The binder covered a patch of β-sheet and neighbouring loops on the RRM domain of human Lupus La protein. The strands presented aromatic rings, leucines and a lysine, while the loops bordered them with acidic and basic side chains.

Target sequence: RSVYIKGFPTDATLDDIKEWLEDKGQVLNIQMRRTLHKAFKGSIFVVFDSIESAKKFVETPGQKYKETDLLILFKDD

The starting design was a nanobody (VHH): QLQLVESGGGLVQAGGSMRLSCAASRNIDNYFFGWHRQAPGKQRELVAWIYDGQIGYADSVKGRFTISRDNTKNTVYLQMNSLKVEDTAVYYCAALDRYDFEDYWGQGTQVTVSS

Folding the sequences together gives this model.
Amino acid sequence: RSVYIKGFPTDATLDDIKEWLEDKGQVLNIQMRRTLHKAFKGSIFVVFDSIESAKKFVETPGQKYKETDLLILFKDD
Amino acid sequence: QLQLVESGGGLVQAGGSMRLSCAASRNIDNYFFGWHRQAPGKQRELVAWIYDGQIGYADSVKGRFTISRDNTKNTVYLQMNSLKVEDTAVYYCAALDRYDFEDYWGQGTQVTVSS
């Protein structure tokens, strides 16, 4: 089940984001969204191992990365 | 195509207030909206967002900036209070299509905070 997350700083690396996700559930895949110039947009798609894991993650209020409140959405309706 | 037009920027003294507007060309119910800013020589940063009754901020603006929207006018606002010189930047309105995740950006509006 895929989740959209926006609000990461554009200088965050995949390793930074993996570390942040370690306690959020079992993540199968992370796709960093980039511009045509390969610059990180500050948003990602994440695939969790189950719908239940994705739901727990999306429904947890007040999630934040460093100094910014994150927008978290299911990618599918 | 969704089009976004920012207005309301200009020069303001530190401690002052300013309200930015972002007018959308169509109904905005299914769009995520965000305000970003870019100071000279720095990366563009997300400062505020609004979607489906939820709101988020960067810590640097929390308590001073308020994002809101008016669905009758298809307009999103950024109320900026207690402005600091560090808030000087070009401010961009951005929308995200909820279904295809395509980004739409306004042209930007300059906000200059003088001491």

Residues are numbered sequentially along each chain, not by an antibody scheme. All structures and binding outcomes here were computed, and none was measured. Each variant was made from the working design, the best at that point, and compared with it.

W49K replaced the binder's CDR2 tryptophan, which lay against the target's Leu70 and Leu71 and hydrogen-bonded to its Asp69 backbone. The change was predicted to impair binding severely. No reliable pose emerged, probably because a flexible, charged lysine cannot cover leucines as an indole ring does.

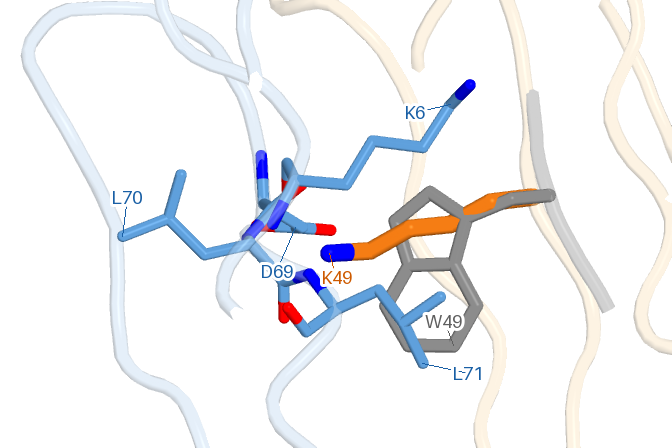
W49K laid onto the earlier pose, with the old side chain gray, the new one orange and target Lys6, Asp69, Leu70 and Leu71 blue. Dashes in these pictures mark polar contacts in a single prediction; the text follows the consensus of the predictions, so the two can differ.

W49V exchanged the same leucine-covering ring for valine. This was expected to hurt badly, and the binder could not be placed with confidence. Valine is hydrophobic, but it presumably lacked the reach, and its side chain cannot donate a hydrogen bond.

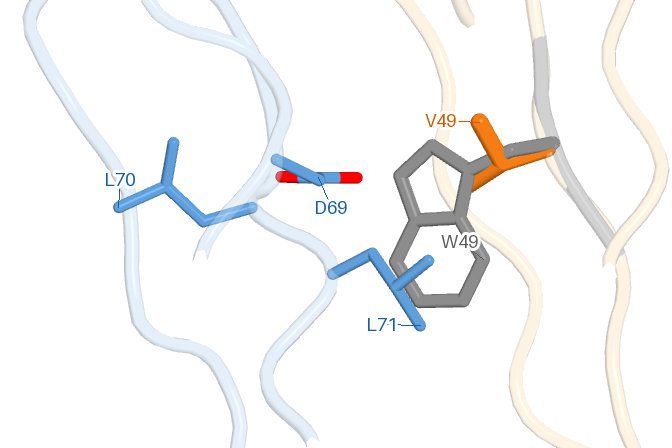
W49V laid onto the earlier pose, beside target Asp69, Leu70 and Leu71.

Y57N altered a CDR2 residue that hydrogen-bonded to target Asp69 through its own backbone. Predicted binding was about the same, and the change was not kept. Asn57 made the same bonds, as main-chain contacts often allow, though binder Arg98 lost its hydrogen bond to the backbone of target Phe74.

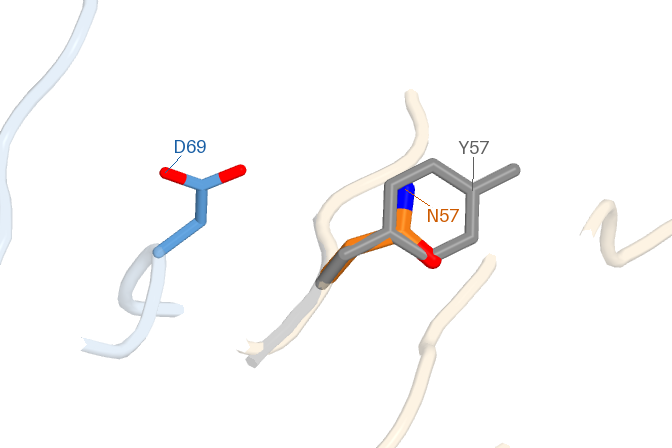
Y57N beside target Asp69.

In CDR1, F32N replaced a phenylalanine that rested on target Leu71. It was predicted to impair binding greatly. The variant had no dependable pose, which suggested that a small polar amide was a poor substitute for a ring over this hydrophobic strand.

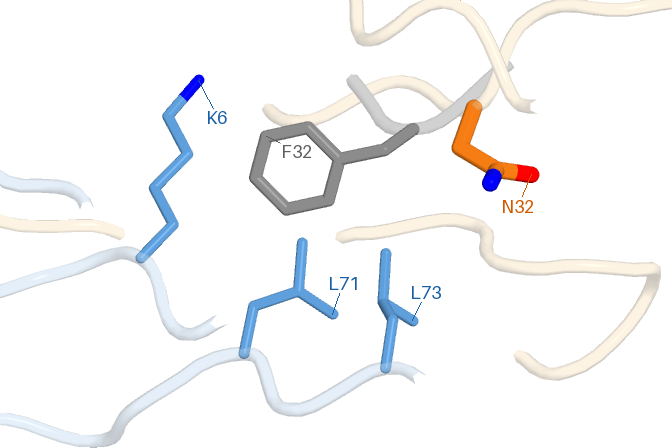
F32N with target Lys6, Leu71 and Leu73.

W49T put threonine in place of the tryptophan that spanned target Asp69, Leu70 and Leu71. The change was expected to hurt, and it left the pose uncertain. Threonine can donate a hydrogen bond, but it was probably too short to reproduce either the indole's bond or its packing.

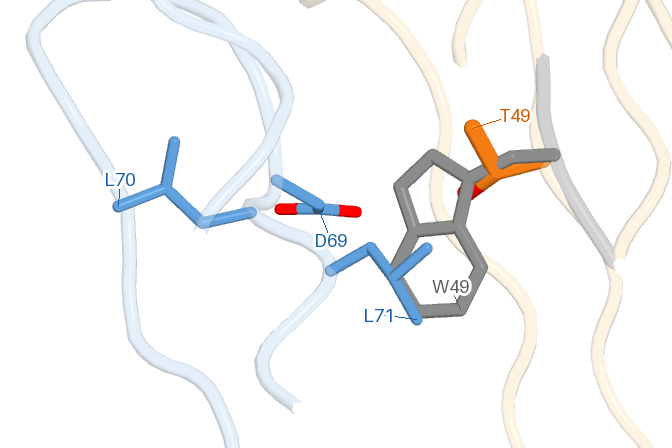
W49T laid onto the earlier pose, near target Asp69, Leu70 and Leu71.

Y57G removed the side chain from the binder residue whose backbone paired with target Asp69. This was predicted to improve binding, and the variant became the working design. Gly57 kept the backbone bonds. Elsewhere, binder His36 gained a hydrogen bond to target Lys6, while binder Arg98 let go of target Phe74. Since asparagine had brought no gain, glycine's backbone freedom or minimal size may have let the binder settle more favorably.

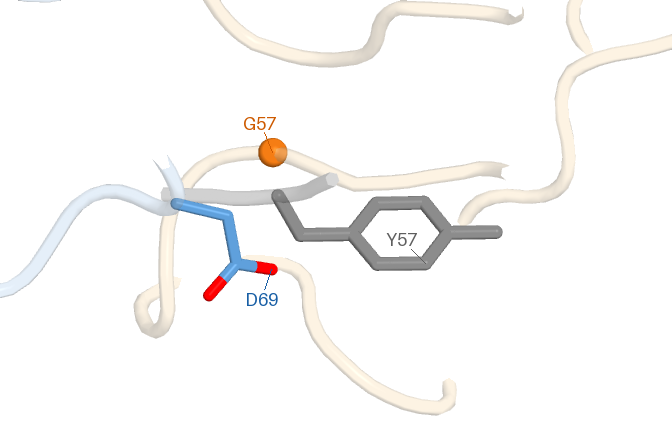
Y57G beside target Asp69.

G56N added a side chain to the adjacent CDR2 glycine, which only grazed target Asp69. The change was expected to hurt and was dropped. Asn56 lay against target Leu71, but the binder adopted a different pose. The earlier arrangement may have depended on the space or backbone angles that glycine allows.

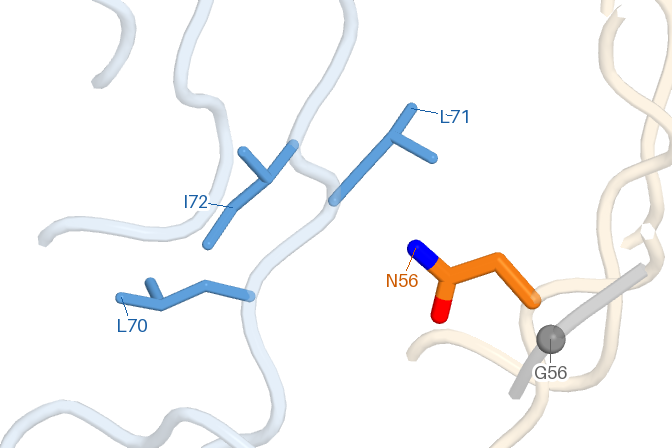
G56N with the old binder laid onto the new pose, near target Leu70, Leu71 and Ile72.

D103I replaced a CDR3 aspartate that, in the working design, formed salt bridges with target Arg33 and Lys41. It was predicted to impair binding sharply, and no trustworthy pose remained. Isoleucine likely left these basic loop residues without a countercharge.

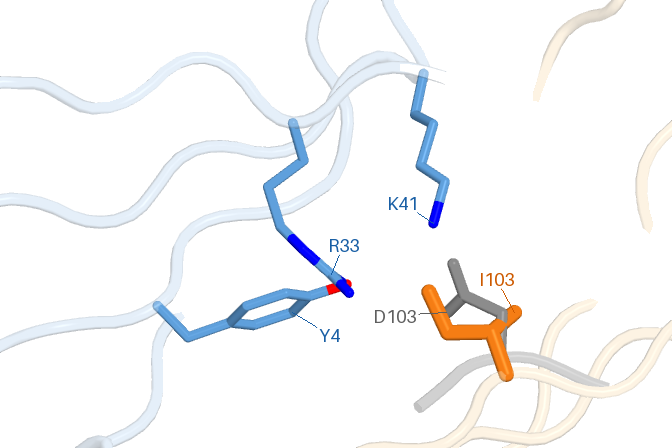
D103I laid onto the earlier pose, with target Tyr4, Arg33 and Lys41.

A58G trimmed a CDR2 alanine that just brushed target Glu67 and Thr68. It was expected to make little difference, so alanine stayed. Gly58 touched the same residues just as lightly, suggesting that the methyl group contributed little.

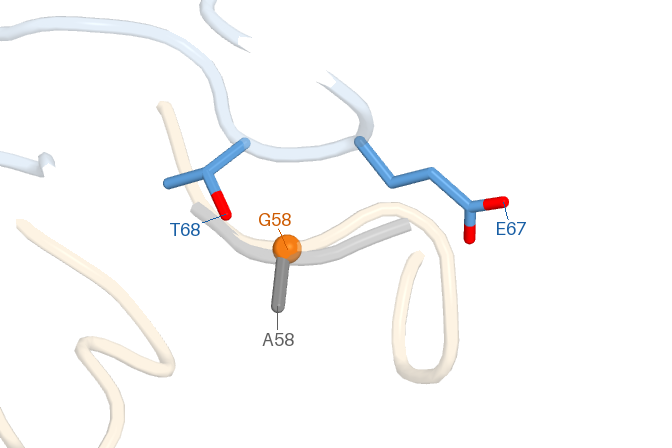
A58G beside target Glu67 and Thr68.

L96I moved the branch point of a CDR3 side chain that sat against target Tyr4. The change was expected to help and joined Y57G in the working design. Ile96 leaned on target Lys6 instead, and binder Phe32 picked up packing against target Tyr4 and Leu71. Leucine and isoleucine are similarly hydrophobic, so the gain probably came from shape, with the new branch fitting the lysine's aliphatic stem and leaving room for Phe32.

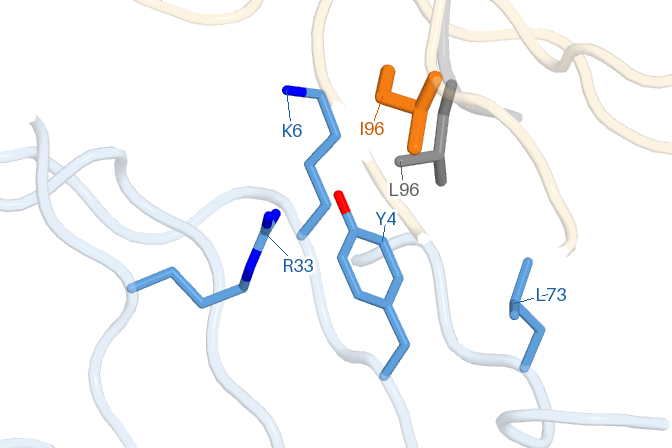
L96I among target Tyr4, Lys6, Arg33 and Leu73.

A58H placed an imidazole ring where the binder's alanine had scarcely reached target Glu67 and Thr68. It was predicted to improve binding and was carried forward. His58 packed against target Glu67. A larger polar side chain plausibly filled space beside this acidic loop that both alanine and glycine had left open.

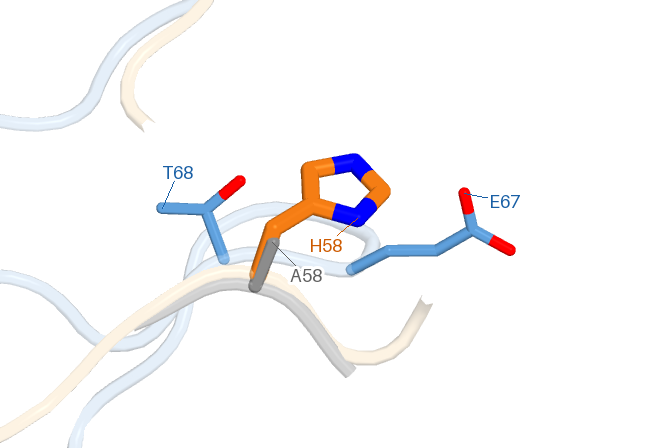
A58H beside target Glu67 and Thr68.

F32Y added a hydroxyl to the CDR1 ring, which by then contacted target Tyr4, Leu71 and Leu73. This was expected to hurt, and phenylalanine was retained. Tyr32 kept only the Leu73 contact, while binder Ile96 gained packing on target Tyr4. The hydroxyl may have pushed the ring out of a snug, largely nonpolar site, consistent with the poor result for polar asparagine.

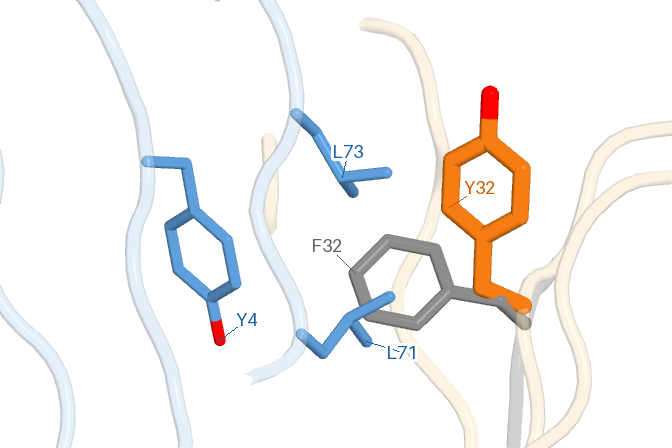
F32Y with target Tyr4, Leu71 and Leu73.

W49I substituted isoleucine for the tryptophan, which still bonded to the target's Asp69 backbone and covered its Leu70 and Leu71. The change was predicted to impair binding heavily. As with valine, no convincing pose was found, implying that aliphatic bulk could not stand in for a broad ring with a hydrogen-bond donor.

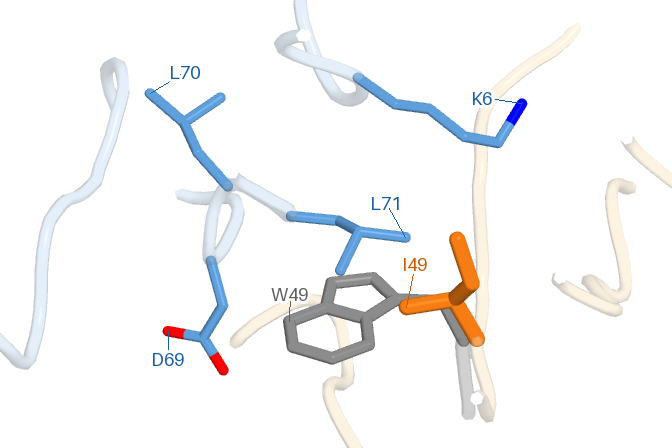
W49I laid onto the earlier pose, near target Lys6, Asp69, Leu70 and Leu71.

F101Y added a hydroxyl to the CDR3 phenylalanine that nestled among target Tyr4, Phe45 and Lys75 and bonded through its backbone to target Arg33. Predicted binding was essentially unchanged, and the working design stayed as it was. Tyr101 preserved all of these contacts, so the site apparently had room for the hydroxyl but no use for it.

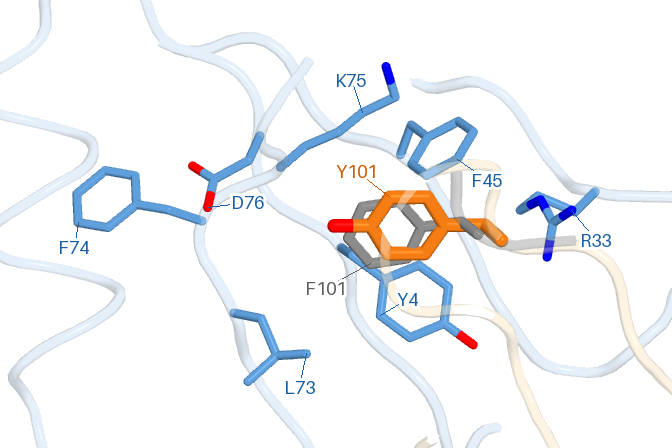
F101Y among target residues including Tyr4, Arg33, Phe45 and Lys75.

D103G removed the binder carboxylate that paired with target Arg33 and Lys41. It was expected to hurt greatly, and the binder had no well-defined placement. Bulky isoleucine and tiny glycine fared alike, which pointed to the lost charge as the likely cause.

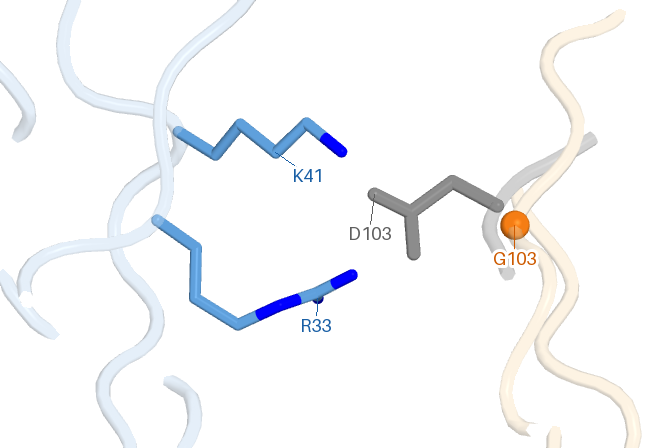
D103G laid onto the earlier pose, beside target Arg33 and Lys41.

W49K was tried again, now in the updated working design, where the tryptophan held the same contacts with target Asp69, Leu70 and Leu71. It was predicted to impair binding severely and gave no credible pose. The gains elsewhere apparently could not make up for the missing indole.

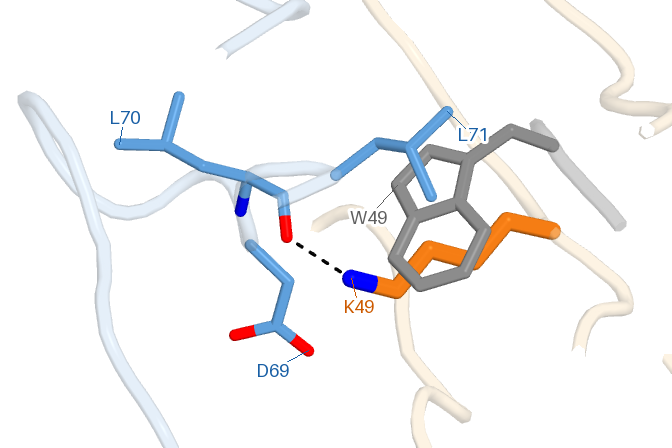
W49K with target Asp69, Leu70 and Leu71.

The best design overall was Y57G/A58H/L96I. Together, these changes were predicted to improve binding greatly over the starting design, although the modelled interface was only moderately confident.

Final sequence: QLQLVESGGGLVQAGGSMRLSCAASRNIDNYFFGWHRQAPGKQRELVAWIYDGQIGGHDSVKGRFTISRDNTKNTVYLQMNSLKVEDTAVYYCAAIDRYDFEDYWGQGTQVTVSS

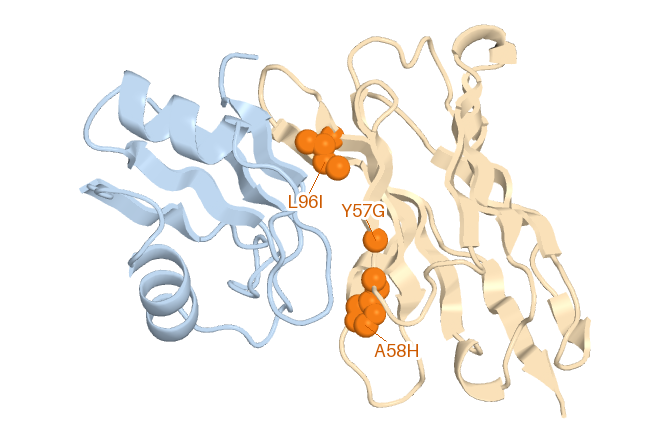
The whole final complex, with the target pale blue, the binder pale orange and the side chains changed by Y57G/A58H/L96I as orange spheres.

The predictions favored a binder that covered this target's sheet with aromatic rings. Binder Trp49 supplied both leucine packing and a hydrogen bond to the target backbone, Phe32 spanned target Tyr4, Leu71 and Leu73, and position 101 accepted phenylalanine or tyrosine. Beside these rings, isoleucine was preferred to leucine at 96. Along the target's acidic loop, the preferred CDR2 had glycines at 56 and 57 and a histidine at 58 that reached target Glu67.

At the rim, the predictions favored aspartate at binder position 103, facing target Arg33 and Lys41. Binder Asp59 and Lys62 also formed modelled salt bridges, with target Lys64 and Asp69 respectively, but no variant tested them. The changes to avoid in the binder were smaller or charged side chains at 49, polar groups at 32, asparagine at 56 and loss of the negative charge at 103.